The target is a DUF551 domain-containing protein from Novosphingobium sp. ES2-1.

Target sequence: MTTDWKPISTAPKNEAGEFLGPTILIYYQADGLPWPAYWGPSSDSRIDGAWMCADDDAGEFRTEDVTHWMPLPPAPTPQEARHD

Starting antibody Fv, numbered sequentially along each chain: VH: EVKLHQSGAELVNPGASVKISCKAPGYPYRRWFIEWVKQRPGHGLEWIGEIDMLDGDTNYNEKFKDKATFTADTSSNTAYMQLSSLTSDDSAVYYCAKSAIKYWGQGTTVTVSS VL: DIELTQSPSSMYASLGERVTITCKASQDVKIFFNWFQQKPGKSPKTLIYHAAFLEDGVPSRFSGSGSGQDYSLIISSLEFEDMGIYYCLQTYSLPKTFGGGTKLELK

The two are predicted to dock like this:
């Protein structure tokens, strides 16, 4: 198991002029699970953004509970998924 | 498909109160909001306010802060709006909505008898 | 409160016509801006969110554009099912506010 977790303060967010950030893996300490997420506009317009679950409509992560991130692993190759 | 389900139509007397429910799919441990919207012919659409289904925090449109009260039952993903001291101006269709007013409930018609 | 001025208030259009509906905000709303359609007796149906993103299941003939204070909804080729009332909505500043609507009728 890699130990590639980085502090969330170093996570990529949206670039100037871009609406959404790249999809990464975040660690959410509120449930103790990693989630695919991106930085995007919050439904609460009083804050400038939030970590959003990559599944559209799955809610916003509470900012103080997103502690670490890492890049998403690449998709598995078809040969690794087969035993033929 | 995101479905929000609201309680049924209400016919009420002036001065009474009514409580409308809205059940929606939600997620534990995350912030997600139920928004409330009023629609009357000739008055368009008005945002009443919202409730955070994670912690119960509310934001009210100042116009409605003495009219509407939001509560939630987080175990059943159900939000409630109570409207108090009803008058004929409160006769309307009331919608709940989710995800920054992206998904809409079916509406609840409230009719205040004269 | 941010005021949304929607134009036109009503219009007639023919099948296959390109339709443009505009909405002007009294302040910069930074693309926190949605468009939705409502048919008689039905609940609203969102078409466009965050100024330009097409909601899942909405036909590709619908598009949105704009930034700052000026936003547009475009129907590239009008179909019969597109009749109804179209509304804009800003979600940038509380209270959230709606445009007055555009009634789209078949000519």
């Amino acid at each position: 198991m890699t130990t590639d977790w980085k502090p969330i303060s170093t996570a990529p967010k949206n670039e100037a002029g871009e609406f959404l950030g790249p999809t990464i893996l975040i660690y959410y300490q509120a449930d103790g699970l990693p989630w695919p997420a991106y930085w995007g506009p919050s439904s609460d317009s009083r804050i400038d953004g939030a970590w959003m679950c990559a599944d559209d409509d799955a809610g916003e992560f509470r900012t103080e509970d997103v502690t670490h991130w890492m890049p998403l692993p690449p998709a598995p190759t078809p040969q690794e998924a087969r035993h033929d | 498909e995101v479905k929000l389900h609201q309680s049924g139509a209400e016919l009420v007397n002036p001065g009474a109160s009514v409580k409308i429910s809205c059940k929606a799919p939600g997620y534990p441990y995350r912030r997600w909001f139920i928004e409330w919207v009023k629609q009357r012919p000739g008055h368009g659409l008005e945002w009443i306010g919202e409730i955070d289904m994670l912690d119960g925090d509310t934001n009210y449109n100042e116009k409605f802060k003495d009219k509407a009260t939001f509560t939630a039952d987080t175990s059943s993903n159900t939000a409630y709006m109570q409207l108090s001291s009803l008058t004929s101006d409160d006769s309307a269709v009331y919608y709940c909505a989710k995800s920054a007013i992206k998904y809409w409930g079916q509406g609840t018609t409230v009719t205040v008898s004269s | 409160d941010i005021e949304l001025t929607q134009s036109p208030s009503s219009m007639y259009a023919s099948l296959g016509e390109r339709v443009t509906i505009t909405c002007k905000a009294s302040q910069d709303v930074k693309i926190f801006f949605n468009w939705f359609q409502q048919k008689p007796g039905k609940s609203p149906k969102t078409l466009i969110y965050h100024a330009a993103f097409l909601e899942d299941g909405v036909p590709s003939r619908f598009s949105g554009s704009g930034s700052g204070q000026d936003y547009s909804l475009i129907i590239s080729s009008l179909e019969f099912e597109d009749m109804g009332i179209y509304y804009c909505l800003q979600t940038y500043s509380l209270p959230k506010t709606f445009g007055g609507g555009t009634k789209l009728e078949l000519k």

All structures and binding effects here are model predictions, so experiments might show something different.

## Round 1: heavy-chain 31 and 99, light-chain 91

Changing heavy-chain Arg31 to Thr, heavy-chain Ser99 to Asp and light-chain Thr91 to Leu leaves predicted binding about the same, so the starting design remains the template. Thr31 gives up the salt bridge to target Asp44 but keeps the backbone hydrogen bond to target Glu60. Asp99 trades a hydrogen bond with target Asp57 for contact with Ala58, and Leu91 only grazes target Ser45. New heavy-chain contacts with target Gly59 may offset the losses.

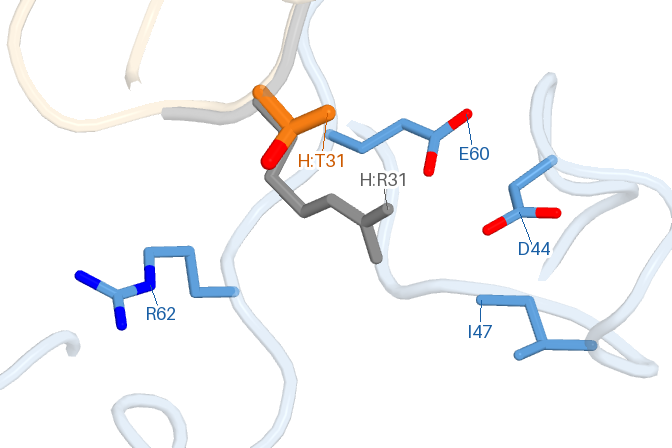
Heavy-chain Arg31 to Thr near target Asp44, Ile47, Glu60 and Arg62, with the old side chain gray, the new one orange and the target blue. The close-ups each come from a single predicted structure, whose polar contacts are dashed; only those that persist from model to model count as bonds in the text.

## Round 2: heavy-chain 29

With heavy-chain Tyr29 changed to Gly, the design scores far below the template. In CDR-H1, the tyrosine rests against target Ala30 and Asp31 while its backbone hydrogen-bonds to target Tyr28. The glycine variant cannot be placed confidently. Losing the ring and loosening the loop may matter in this background, but there is no reliable structure to check.

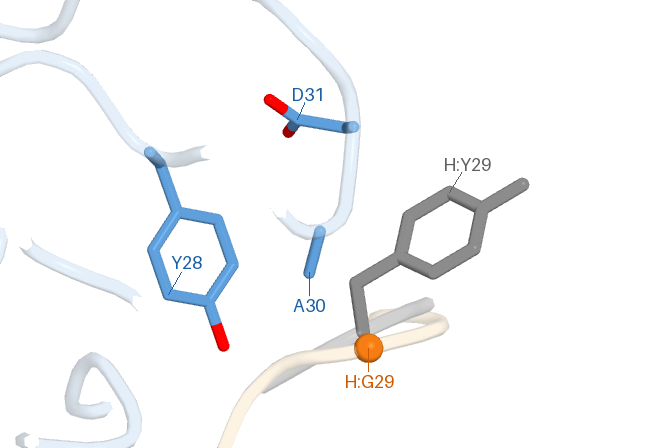
Heavy-chain Tyr29 to Gly, with target Tyr28, Ala30 and Asp31.

## Round 3: heavy-chain 54

Heavy-chain Leu54 to Asn makes no real difference to predicted affinity. The CDR-H2 leucine lies against target Arg62, which the more polar asparagine hardly reaches. That contact seems to contribute little, and the template stays.

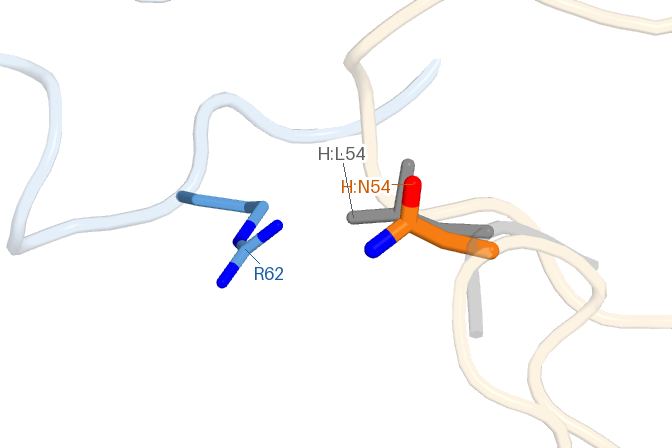
Heavy-chain Leu54 to Asn beside target Arg62.

## Round 4: light-chain 53

Light-chain Phe53 to Leu scores level with the template and is not kept. Neither side chain makes steady contact with the target from this CDR-L2 position, which probably explains why the ring is dispensable here.

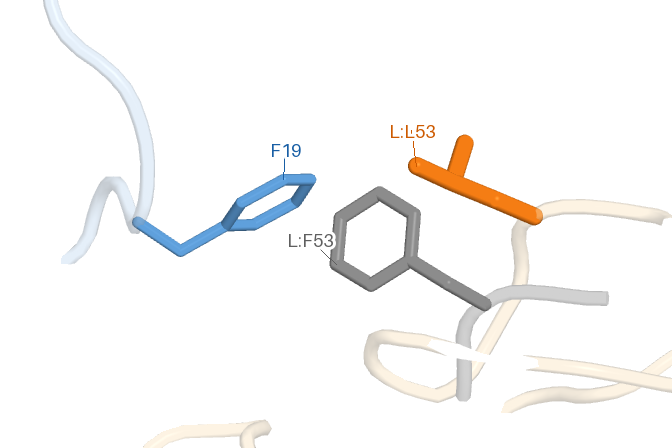
Light-chain Phe53 to Leu, with target Phe19.

## Round 5: heavy-chain 54, 100 and 103

The heavy-chain changes Leu54 to Glu, Ala100 to His and Tyr103 to Asn together leave the design about as likely to bind, by the model. Glu54 forms a salt bridge with target Arg62, and His100 reaches from CDR-H3 to target Pro41, Ser42 and Ser43. Asn103, however, loses most of the tyrosine's contact with target Asp57. Gains and losses may cancel, or all may be small. None of the changes is kept.

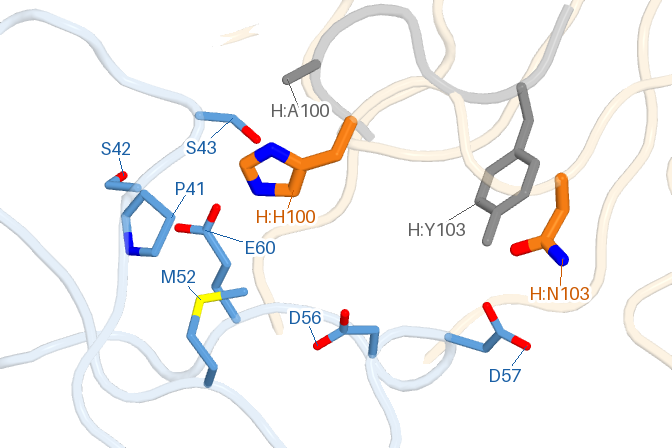
Heavy-chain Ala100 to His and Tyr103 to Asn, with target Pro41, Ser42, Ser43, Met52, Asp56, Asp57 and Glu60.

## Round 6: light-chain 92

Predicted binding holds steady when light-chain Tyr92 changes to His. This CDR-L3 position goes from having no consistent target contact to making a backbone hydrogen bond with target Ser45. A new bond in a model need not bring a net gain, and the template is unchanged.

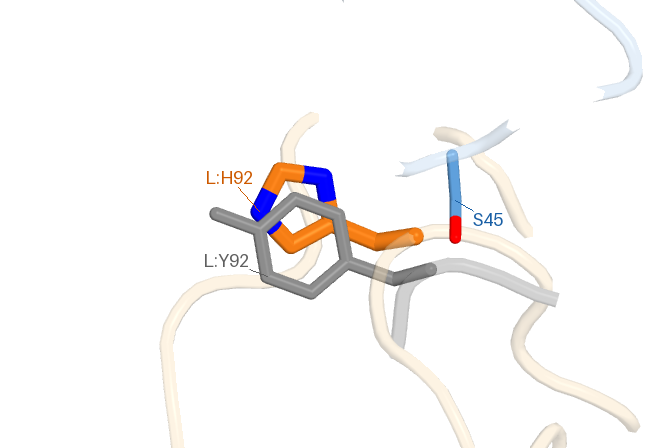
Light-chain Tyr92 to His near target Ser45.

## Round 7: heavy-chain 31 and 54, light-chain 32

Combining heavy-chain Arg31 to Thr, heavy-chain Leu54 to Val and light-chain Phe32 to Leu gives a design that is inferior by the score. The original residues contact target Asp44 and Glu60, Arg62, and Pro41, respectively, but the variant's position on the target is too uncertain to show what survives. Thr31 is tolerated in round 1, so the cause may lie in the other changes or in trimming several contacts at once.

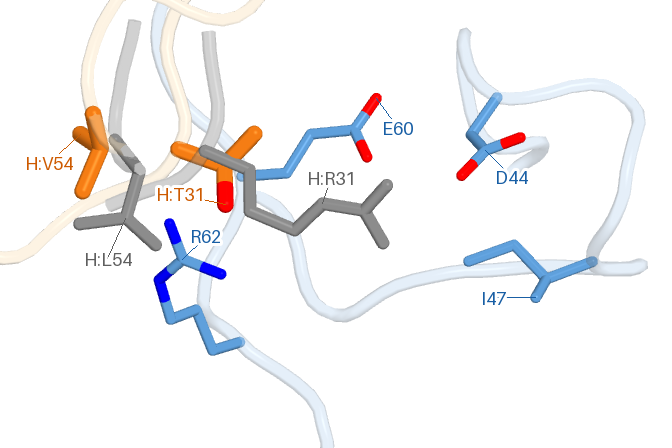
Heavy-chain Arg31 to Thr and Leu54 to Val, with target Asp44, Ile47, Glu60 and Arg62.

## Round 8: heavy-chain 59, light-chain 93 and 94

With heavy-chain Asn59 to Tyr, light-chain Ser93 to Leu and light-chain Leu94 to Asp, predicted affinity increases greatly. This design becomes the template.

Where Leu94 in CDR-L3 only brushes target Ser45, Asp94 hydrogen-bonds to it and forms a salt bridge with target Arg46. Tyr59 in CDR-H2 lies against that arginine in place of the asparagine's hydrogen bond, and heavy-chain Glu50 gains a salt bridge to it too. Leu93 makes only slight contact with target Ser45. Carboxylates and an aromatic ring are natural partners for arginine, so this pocket is a plausible source of the gain, though no single change can be credited.

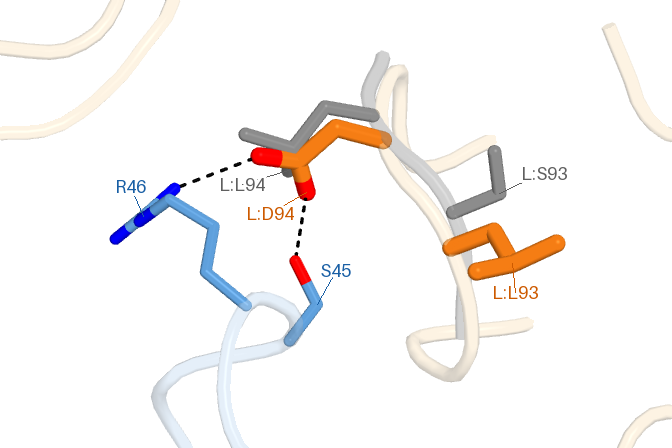
Light-chain Leu94 to Asp and Ser93 to Leu, with target Ser45 and Arg46.

## Round 9: light-chain 96

Light-chain Lys96 to Arg scores on a par with the new template. The lysine is only marginally in contact, whereas arginine hydrogen-bonds to the backbone of target Ser43 and sits against Ser45. Nearby contacts shift as well, and heavy-chain Glu50 loses its salt bridge to target Arg46. This looks like an even trade, and lysine stays.

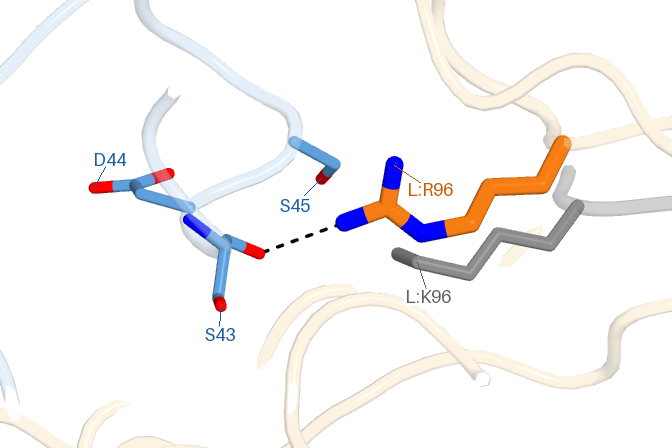
Light-chain Lys96 to Arg near target Ser43, Asp44 and Ser45.

## Round 10: heavy-chain 31 and 54, light-chain 93

Predicted binding is much weaker after changing heavy-chain Arg31 to Ser, heavy-chain Leu54 to Ile and light-chain Leu93 to Ile. Ser31 retains the backbone bond to target Glu60 but loses the salt bridge to target Asp44 and the contact with Arg62. Ile54 also draws away from target Arg62, while Ile93 remains peripheral. Elsewhere, heavy-chain Tyr103 loses a hydrogen bond to target Asp57.

Like round 7, this alters heavy-chain 31 and 54 together. Each tolerates replacement in other rounds, so the joint loss may be what hurts. The template stays.

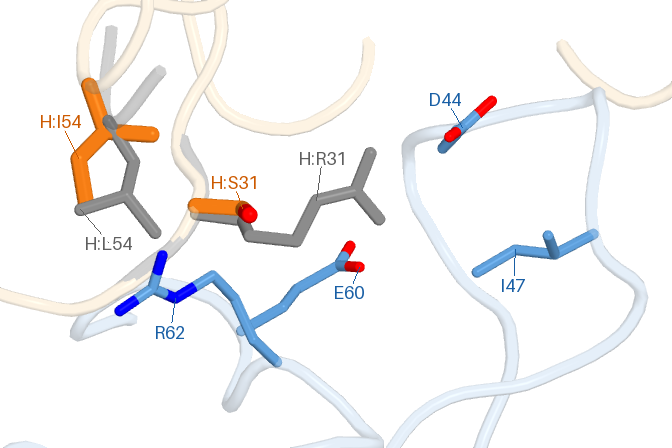
Heavy-chain Arg31 to Ser and Leu54 to Ile, with target Asp44, Ile47, Glu60 and Arg62.

## Round 11: heavy-chain 100

Heavy-chain Ala100 to Ser leaves predicted affinity essentially unchanged. Alanine rests on target Ser43, while serine makes lighter contact and gains no hydrogen bond to the target. The hydroxyl appears to add nothing, and alanine is retained.

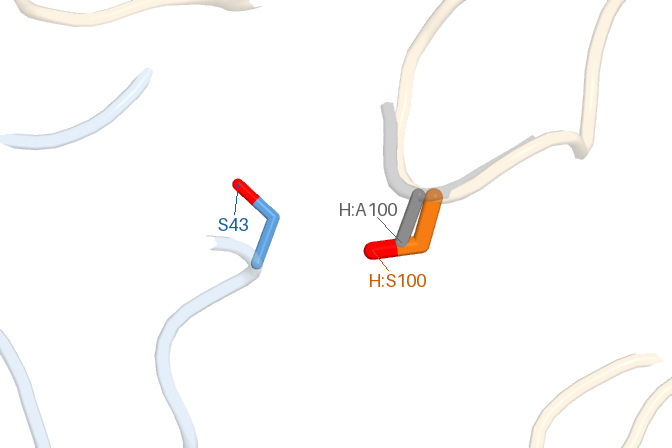
Heavy-chain Ala100 to Ser beside target Ser43.

## Round 12: heavy-chain 102

Changing heavy-chain Lys102 to Arg makes the design neither more nor less likely to bind, by the model. Both residues put a positive charge near target Asp57, and both only skim it here. With charge and contact so similar, the tie is unsurprising, and the template stands.

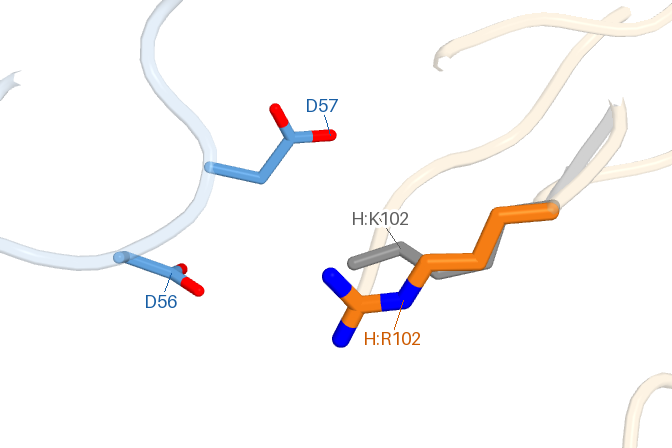
Heavy-chain Lys102 to Arg near target Asp56 and Asp57.

## Round 13: heavy-chain 29

Heavy-chain Tyr29 to Pro is far inferior by the score and is dropped. Proline keeps the backbone hydrogen bond to target Tyr28 and still contacts target Ala30 and Asp31, although neighboring heavy-chain Arg30 loses touch with target Cys53. The contacts hardly explain so large a fall. Proline's restricted backbone may suit this loop poorly.

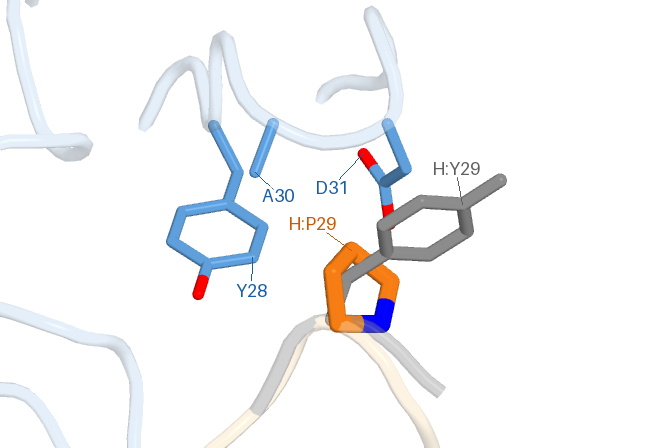
Heavy-chain Tyr29 to Pro, with target Tyr28, Ala30 and Asp31.

## Round 14: light-chain 32

Light-chain Phe32 to Arg makes predicted binding stronger, and the change enters the template. The CDR-L1 phenylalanine simply rests on target Pro41. Arginine preserves that contact and adds hydrogen bonds to the backbone of target Ser42 and Asp48. Its long chain can stand in for the ring while its guanidinium group donates to backbone carbonyls, which likely accounts for the gain from this single change.

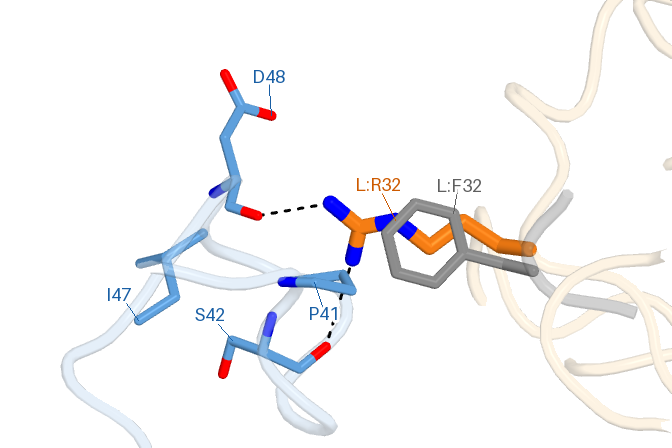
Light-chain Phe32 to Arg, with target Pro41, Ser42, Ile47 and Asp48.

## Round 15: heavy-chain 29 and 59, light-chain 96

Heavy-chain Tyr29 to Gly, heavy-chain Tyr59 to Asn and light-chain Lys96 to Arg together score about even with the template and are not adopted. Gly29 keeps the backbone bond to target Tyr28 but loses contact with Ala30 and Asp31. Asn59 still touches target Arg46 and hydrogen-bonds to Ser45. Arg96 again bonds to the backbone of target Ser43, and heavy-chain Glu50 again loses its salt bridge.

The contrast with round 2 suggests that the cost of glycine depends on the rest of the interface, which may now anchor the antibody better.

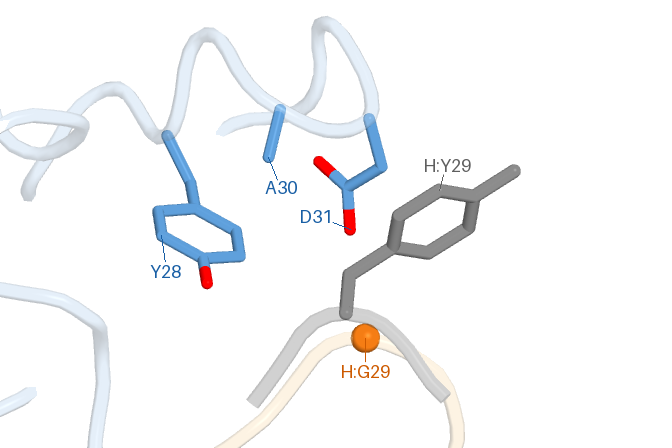
Heavy-chain Tyr29 to Gly, with target Tyr28, Ala30 and Asp31.

## Round 16: light-chain 31

Predicted affinity barely moves with light-chain Ile31 to Pro. Proline gives up most of the isoleucine's hydrophobic contact with target Phe19, and heavy-chain Lys102 loses a salt bridge with target Asp57. Neither interaction seems decisive. The template keeps isoleucine.

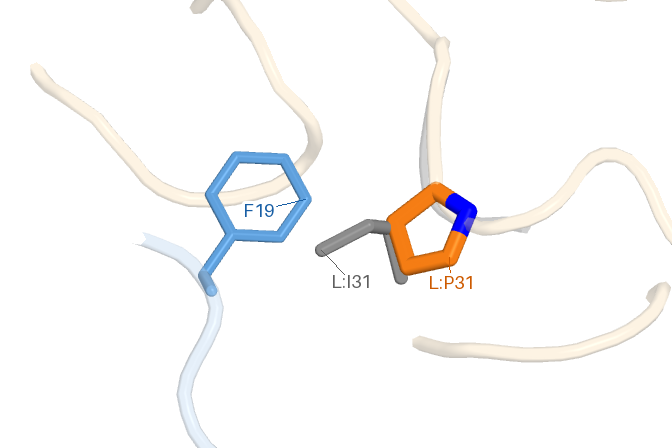
Light-chain Ile31 to Pro near target Phe19.

## Round 17: heavy-chain 32, 50 and 59

The heavy-chain changes Trp32 to Asp, Glu50 to Thr and Tyr59 to Ser yield much the same predicted binding, and the template stays. None of the new residues contacts the target steadily. Target Arg46 loses Tyr59 and its salt bridges with heavy-chain Glu50 and light-chain Asp94, but pairs with heavy-chain Asp57 instead. Removing Glu50 also takes a negative charge away from target Asp44. The substitute partner and reduced repulsion may compensate for the losses.

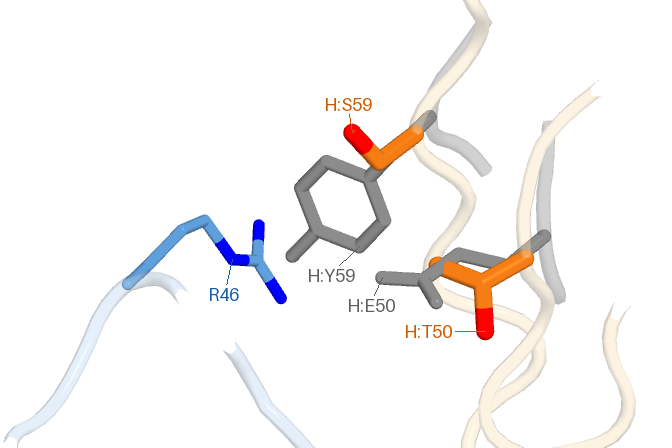
Heavy-chain Glu50 to Thr and Tyr59 to Ser, with target Arg46.

## What the predictions favor

The best design comes from round 14 and carries heavy-chain Asn59 to Tyr with light-chain Phe32 to Arg, Ser93 to Leu and Leu94 to Asp. It scores far above the start, and its predicted interface is moderately confident.

Final sequence: VH: EVKLHQSGAELVNPGASVKISCKAPGYPYRRWFIEWVKQRPGHGLEWIGEIDMLDGDTYYNEKFKDKATFTADTSSNTAYMQLSSLTSDDSAVYYCAKSAIKYWGQGTTVTVSS VL: DIELTQSPSSMYASLGERVTITCKASQDVKIRFNWFQQKPGKSPKTLIYHAAFLEDGVPSRFSGSGSGQDYSLIISSLEFEDMGIYYCLQTYLDPKTFGGGTKLELK

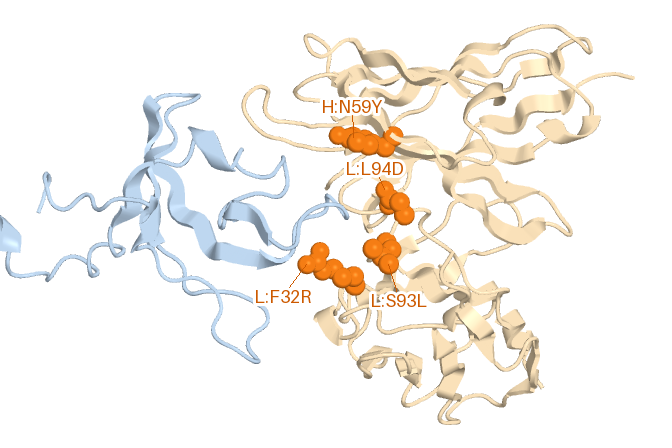
The whole final complex, with the target pale blue, the antibody pale orange and the side chains that differ from the start as orange spheres.

The predictions favor polar partners for the target stretch from Pro41 to Asp48. Arginine at light-chain 32 has the clearest support, covering target Pro41 while bonding to nearby backbone. Target Arg46 appears to want an acidic partner, supplied here by light-chain Asp94 and heavy-chain Glu50, though another carboxylate can apparently substitute. Heavy-chain Tyr59 fits beside it but seems replaceable.

CDR-H1 carries much of the remaining interface. Tyrosine is the safest choice at heavy-chain 29, against target Ala30 and Asp31. Heavy-chain Arg30, never varied, lies across target Trp35, Cys53 and Phe61, and heavy-chain Arg31 supplies a positive charge for target Asp44. The contacts with target Phe19 and Asp57 look more forgiving.

Avoid proline at heavy-chain 29, treat glycine there as risky, and be wary of replacing heavy-chain Arg31 and Leu54 together. Extra contacts alone often leave predicted binding unchanged, so check what each new interaction displaces.